# Mutating a minibinder against a sigma-70 factor

The target was the RNA polymerase sigma-70 factor from Fodinibius.

Target sequence, possibly a single domain: MNTAKGQTDELGDDLVEKIRQGDEHAFEKLFCKYYYDLCSFAYQFTSCEERAKDLVQDVFEKIWNRRKKWEVHRSVKAYLLKAVRNSAINNINKRGHRSEVRGTFSRERLRNIKPSIYRGADKKDELVDQIWEAVVAMPKRRRRVFILYHRHGLSYNEISEVLDISRKTVENHMGLALKDIRAQIG

Starting minibinder sequence: PVKYLSAEEAREMSLEELVKRLKEIEEEAKKEGKEEAVFMLVMIAPYLDEEKRKEVRKVIREILK

Computed backbone of the complex, before any changes:
């Protein structure tokens, strides 16, 4: 099951060293390169655009403040996605007492894809919409494995690190995700 | 096999560069890896501007022809 995905981002490694040395331009490049995608990933946890932006900004602020000791062992993208996930989990725990108010956990949190991303008005695009609908309907861990692999290009080992699950579990989730997609589109 | 294209890369490309890259993806996918190419393109398209999304959807349709 080894794939071409997960090849190291050598430009990202160069940025890490420059950022460690205090290069503000390198930091701005990193921020601009990943900000939007990290916000969309954070939104899957917060279901709130403003909280997603706050989470991502906090991640970048911590990287900058601790830049001299910043270490990235695999890829910058995997590191950032993991940092966002960890920050989101911490924030959910802090606010979980209030966000468990009835109704707010419903299908709306399971559907954390923004309407502006959806483009289902044209029947010619029906297959694309069917694939997205199948992905949205997946259990959250299965969906996240599929998205991290196909949307973000992470290897199974990187997904294992980001989600803190075994590689075998990643493989099982991906297999189930592919079955869900194939059943949906026939 | 089809070479991965990230949403970040696609956003940084000009429309002309993206169309050229998508043509390469189409040609490779028709030889091998149609399913993986389609899933990749479907999953990155929503994160691109409207002009780029249209070109990606065109290529998805061509791969599946």
């Amino acid at each position: 099951m080894n794939t071409a995905k997960g090849q190291t981002d050598e430009l990202g490694d160069d940025l890490v060293e420059k950022i460690r040395q205090g290069d503000e331009h390198a930091f701005e490049k990193l921020f601009c390169k990943y900000y939007y995608d990290l916000c969309s990933f954070a939104y899957q946890f917060t279901s709130c655009e403003e909280r997603a932006k706050d989470l991502v900004q906090d991640v970048f602020e911590k990287i900058w403040n601790r830049r001299k000791k910043w270490e990235v062992h695999r890829s910058v993208k995997a590191y950032l996605l993991k940092a966002v996930r960890n920050s989101a989990i911490n924030n959910i725990n802090k606010r979980g007492h209030r966000s468990e108010v009835r109704g707010t956990f419903s299908r709306e949190r399971l559907r954390n894809i923004k309407p502006s991303i959806y483009r289902g008005a044209d029947k010619k695009d029906e297959l694309v919409d069917q694939i997205w609908e199948a992905v949205v309907a997946m259990p959250k861990r299965r969906r996240r494995v599929f998205i991290l692999y196909h949307r973000h290009g992470l290897s199974y080992n990187e997904i294992s690190e980001v989600l803190d699950i075994s590689r075998k579990t990643v493989e099982n989730h991906m297999g189930l995700a592919l079955k869900d997609i194939r059943a949906q589109i026939g | 096999p089809v070479k991965y294209l990230s949403a970040e890369e696609a956003r940084e490309m000009s429309l002309e560069e993206l169309v050229k890259r998508l043509k390469e993806i189409e040609e490779e996918a028709k030889k091998e890896g149609k399913e993986e190419a389609v899933f990749m393109l479907v999953m990155i398209a929503p994160y691109l501007d409207e002009e780029k999304r249209k070109e990606v959807r065109k290529v998805i349709r061509e791969i599946l022809k």

All structures and outcomes described here were predicted by computation, with each design judged at its binding interface, and none was measured.

Round 1. E8Y/R57K changed the binder's first helix, where E8 lay against the target's similarly charged D37, and its fourth, where R57 touched target D125 and V128. The pair was predicted to improve binding and became the parent sequence. Y8 now rested on target C32 and K33, while K57 kept the arginine's partners. Elsewhere, binder R11 was no longer close to the target's positive R151, and binder M43 lost contact with target V135. Relief of charge repulsion probably helped, though neither mutation was tested alone.

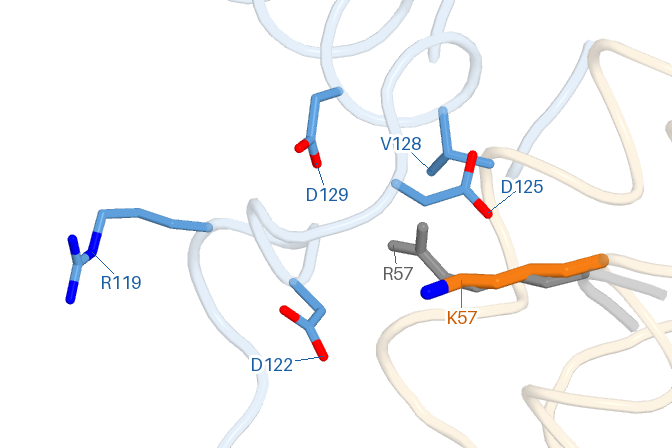
R57K near target D122, D125 and V128, with the old side chain in gray, the new one in orange and target residues in blue. These views use one predicted model apiece and draw its polar contacts as dashes; a bond that most other predictions lack is treated as absent in the text.

Round 2. Y8E/I60K replaced the binder tyrosine lying on target C32 and K33, along with a fourth-helix isoleucine that grazed target L127 and V128. This was predicted to be strongly deleterious, and the binder could not be placed with confidence. Restoring the glutamate may have revived the repulsion with target D37, while the lysine brought a charge to a nonpolar patch.

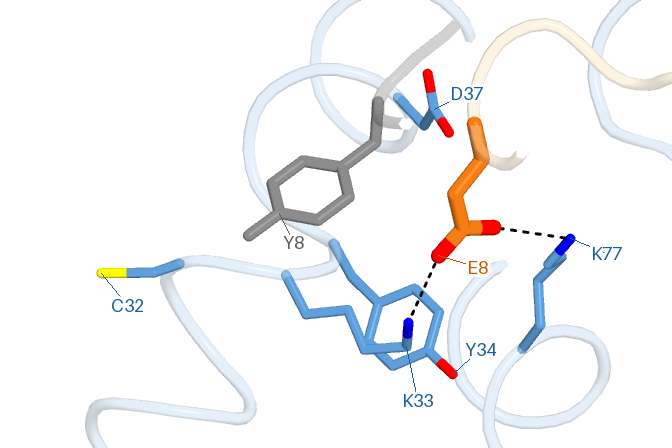
Y8E among target C32, K33, Y34, D37 and K77.

Round 3. In the binder's third helix, F39 nestled among target I131, F146, H150, L178 and I181, and M43 met target W132, F146, H150 and R151. Mutating both, as F39K/M43Q, was predicted to impair binding severely. No reliable complex emerged. These largely hydrophobic surfaces probably offered a charged lysine and a polar glutamine little in return for shedding their water.

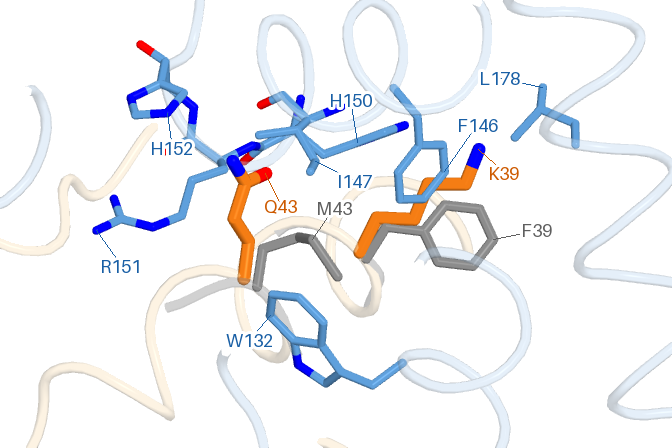
F39K/M43Q overlaid on the parent's pose, near target W132, F146, H150 and L178.

Round 4. Y8F/M43I removed the hydroxyl from the binder ring beside target C32 and K33, and put a branched side chain in place of the methionine contacting target W132, F146, H150 and R151. The predicted effect was highly deleterious, with the binder's position left uncertain. Both replacements were hydrophobic, so greasiness alone seemed insufficient. Isoleucine may have lacked methionine's reach and flexibility, although the missing hydroxyl could also have mattered.

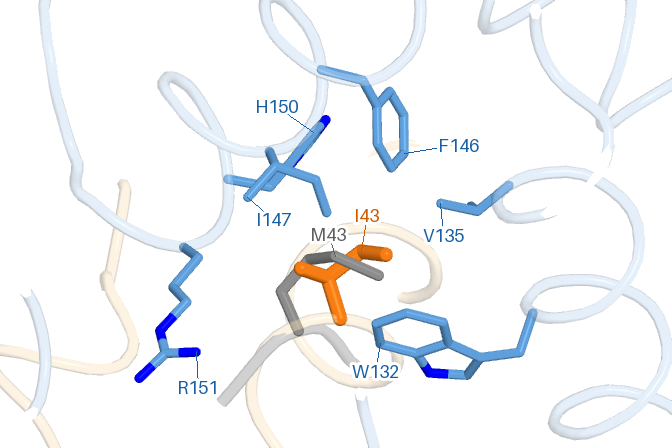
M43I beside target W132, V135, F146, H150 and R151.

Round 5. E36M/M40L altered two third-helix residues: binder E36 hydrogen-bonded to target Y149 and touched H150, while binder M40 only brushed target K5 and H150. The mutations were predicted to impair binding greatly and gave no dependable arrangement of the two proteins. Methionine is a poor substitute for a carboxylate as a hydrogen-bond acceptor, which made loss of the link to Y149 a plausible cause.

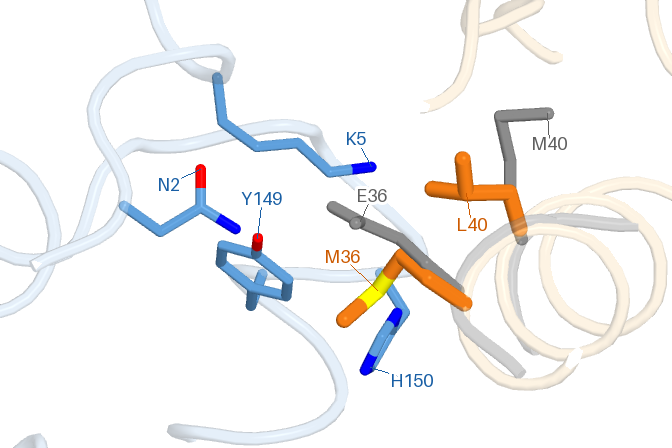
E36M/M40L overlaid on the parent's pose, with target N2, K5, Y149 and H150.

Round 6. F39D/Y47F changed two binder aromatics. F39 occupied the hydrophobic pocket around target F146 and L178, while Y47, also in the third helix, touched target Y36 and R151 and hydrogen-bonded to target S40 and the backbone of I117. The combination was predicted to be strongly deleterious. The binder adopted a different pose, with D39 forming a salt bridge to target R182 and F47 lying against target Y118, V128 and I131. The new contacts apparently could not make up for those lost, particularly in the pocket.

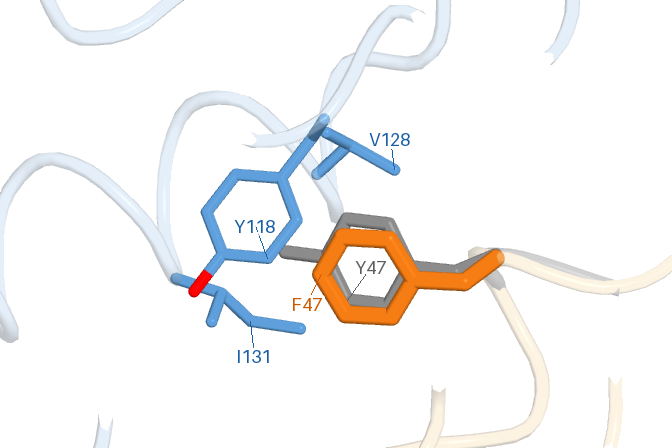
Y47F near target Y118, V128 and I131, with the parent binder overlaid on the variant's pose.

Round 7. E36Y/V42A exchanged the binder glutamate bonded to target Y149 and a third-helix valine that touched target V128 and I131 and made a backbone hydrogen bond to target W132. Binding was predicted to be badly impaired, and the model settled on no convincing placement. Tyrosine may have been too bulky to reproduce the glutamate's bond, or alanine too small to cover the valine's nonpolar patch.

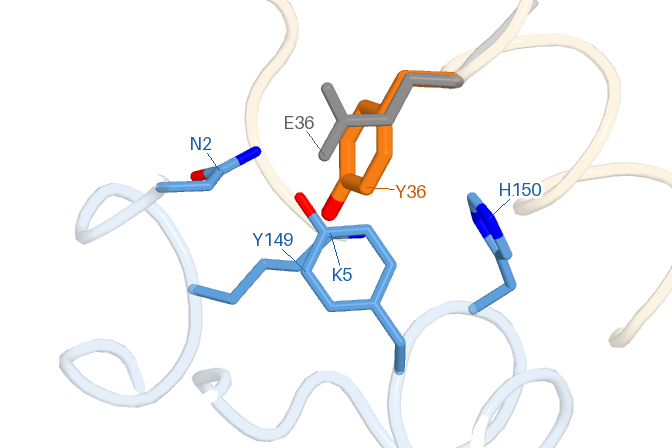
E36Y overlaid on the parent's pose, beside target K5, Y149 and H150.

Round 8. Y47L/K54P replaced the binder tyrosine that contacted target Y36, S40, I117 and R151, plus a fourth-helix lysine with no lasting target contact. The pair was predicted to be beneficial and joined E8Y/R57K in the parent sequence. L47 stayed against target Y36 and R151 but gave up the tyrosine's hydrogen bonds. Binder R11 gained a salt bridge to target D37, and binder M43 regained target V135 and added a backbone hydrogen bond to R151. Meanwhile, binder Y8 lost target C32, and binder V42 lost its bond to target W132. The smaller leucine may have let its neighbors settle more favorably, though proline could have contributed by reshaping the backbone.

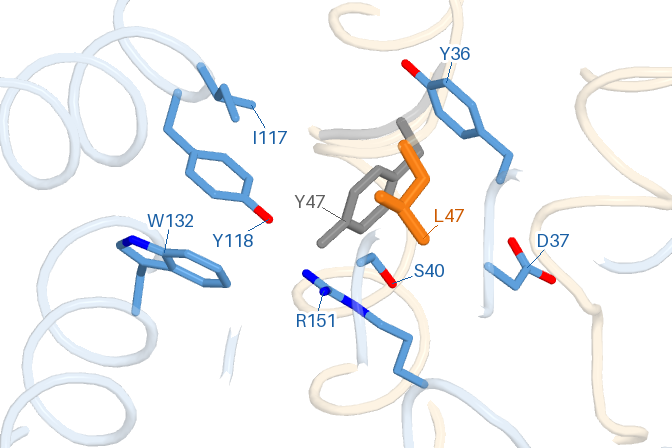
Y47L among target Y36, S40, I117 and R151.

Round 9. V42F/M43A enlarged the binder residue touching target I131 and shortened its neighbor, which reached target W132, V135, F146, H150 and R151. This was predicted to impair binding sharply. Without a trustworthy structure the cause remained open, but phenylalanine may have crowded the interface while alanine left the methionine's site unfilled.

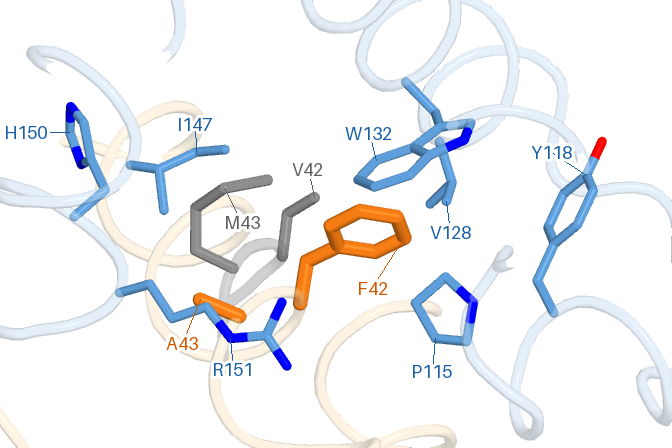
V42F/M43A near target Y118, V128, W132, H150 and R151.

Round 10. Y8E/M43A removed the binder ring resting on target K33 and trimmed the methionine lodged against target W132, V135 and F146. The prediction was strongly deleterious. A43 retained target H150 and R151, including the backbone hydrogen bond, but lost those hydrophobic partners. E8 touched target K33 and Y34 and formed a salt bridge with K77, yet sat near the target's negative D37. Contacts also appeared elsewhere, including a salt bridge from binder E12 to target K33. Such surface gains probably could not offset the lost hydrophobic packing and renewed repulsion.

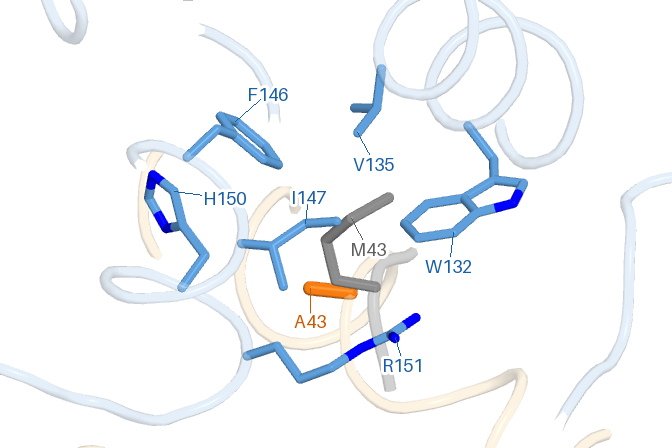
M43A with target W132, V135, F146, H150 and R151.

Round 11. Binder R11, in the first helix, leaned on target Y36 and paired with D37, while binder V42 sat against target I131. R11K/V42W was predicted to be very damaging to binding, and no well-defined complex resulted. Tryptophan was probably too large for the valine's space. Lysine preserved the positive charge but lacked arginine's flat, multi-donor head, so it may have shared the blame.

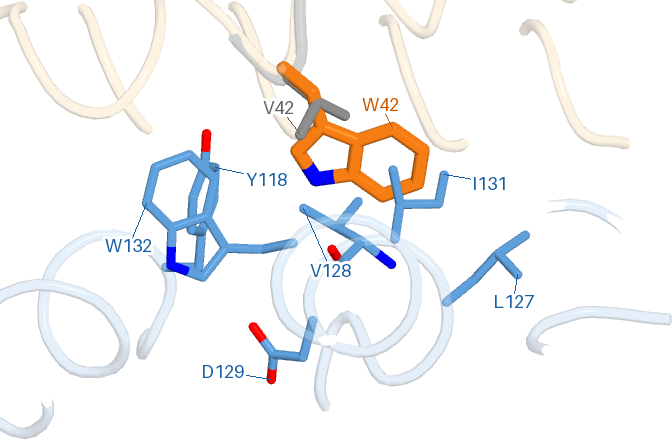
V42W overlaid on the parent's pose, near target L127, V128, I131 and W132.

Round 12. Y8F/F39E changed the binder tyrosine next to target K33 and the phenylalanine surrounded by target I131, F146, H150, L178 and I181. Together they were predicted to impair binding severely, leaving the docking unresolved. The cost of burying a carboxylate in a mostly nonpolar pocket seemed a likelier explanation than the loss of a hydroxyl.

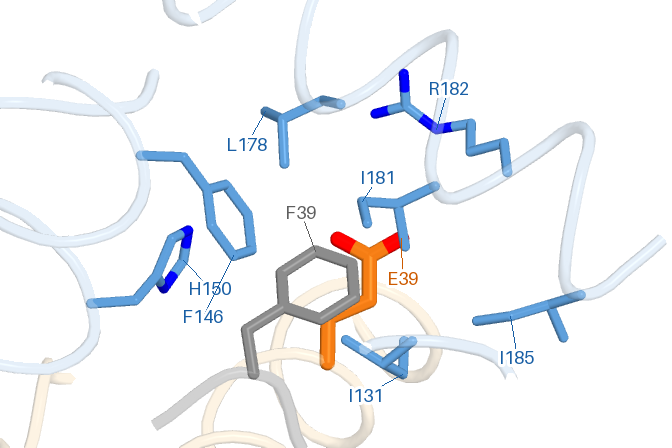
F39E among target I131, F146, L178, I181 and R182.

Round 13. E36K/R53K reversed the charge of the binder residue bonded to target Y149 and swapped a fourth-helix arginine that only skimmed target I117. A large deleterious effect was predicted, with no credible bound pose. Because R53K was a conservative change at a marginal contact, lysine's inability to accept the hydrogen bond from Y149 was the more likely problem.

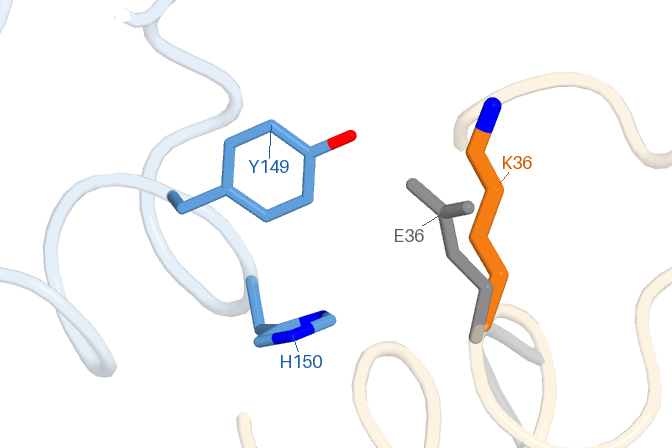
E36K overlaid on the parent's pose, beside target Y149 and H150.

Round 14. V42I/L47A added a carbon to the binder valine on target I131 and cut back the leucine touching target Y36 and R151. The pair was predicted to impair binding greatly. I42 reached target V128 as well as I131, and binder K57 gained a salt bridge to target D122. However, A47 kept only target Y36, and the bridge between binder R11 and target D37 disappeared. Alanine may have been too short to support this part of the interface, though a cost from isoleucine could not be excluded.

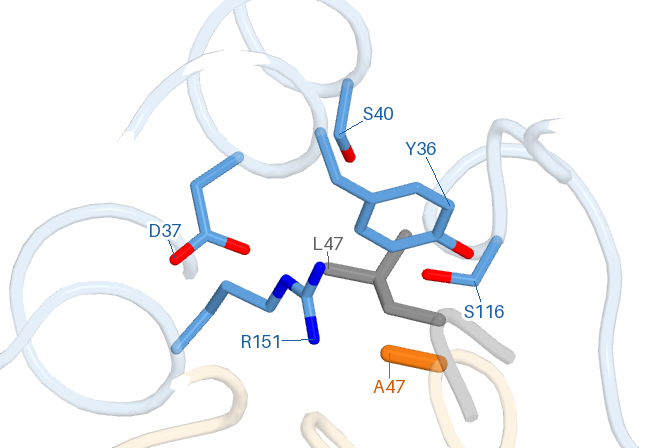
L47A near target Y36, D37, S40 and R151.

Round 15. E36Y/L64V replaced the binder's hydrogen-bond partner for target Y149 and a leucine near the end of the fourth helix that touched target L127. This was predicted to be highly deleterious, and the binding geometry was uncertain. As in round 7, tyrosine may have been a poor stand-in for glutamate, while valine might have fallen short of L127.

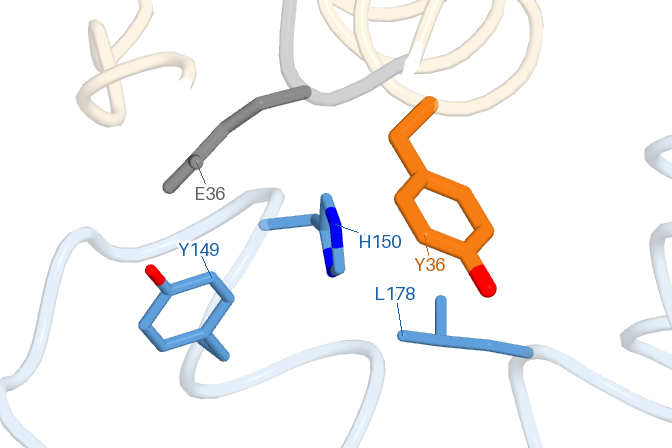
E36Y with target Y149, H150 and L178.

The best design came from round 8 and carried E8Y/Y47L/K54P/R57K. It had a confidently modelled interface and was predicted to bind far better than the starting minibinder.

Final sequence: PVKYLSAYEAREMSLEELVKRLKEIEEEAKKEGKEEAVFMLVMIAPLLDEEKRPEVKKVIREILK

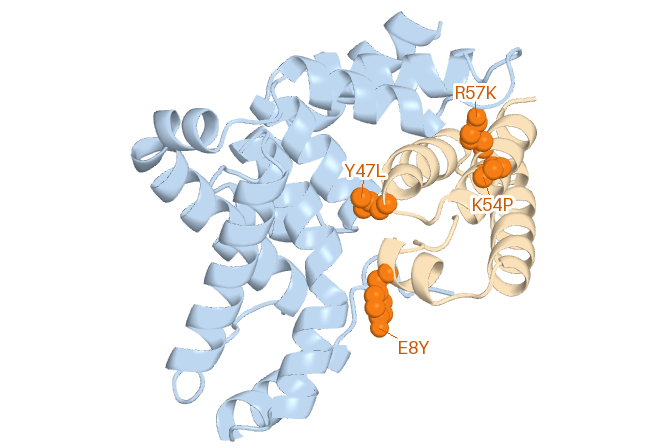
The final complex, with the target in pale blue, the binder in pale orange and the E8Y/Y47L/K54P/R57K side chains as orange spheres.

For this target, the predictions favored a hydrophobic face on the binder's third helix: an aromatic F39 in the pocket around target F146 and L178, a long, flexible M43 against target W132 and V135, a compact V42 on target I131, and a medium-sized L47 against target Y36 and R151. In the fourth helix, binder I60 and L64 extended this surface to target V128 and L127.

Around that core, the favored design matched the target's polar groups. Binder E36 hydrogen-bonded to target Y149, and binder Y4 to the backbone of target R151 and H152. Binder R11, E35 and R61 paired with target D37, R182 and D125, respectively, while an uncharged Y8 lay on target K33.

Because mutations always came in pairs, the preferences at single positions remained inferences. Within that limit, the predictions favored keeping glutamate at binder position 36 and avoiding an acid at 8, a charge at 39 or 60, a bulky ring at 42, a shorter or polar side chain at 43, and anything as small as alanine at 47.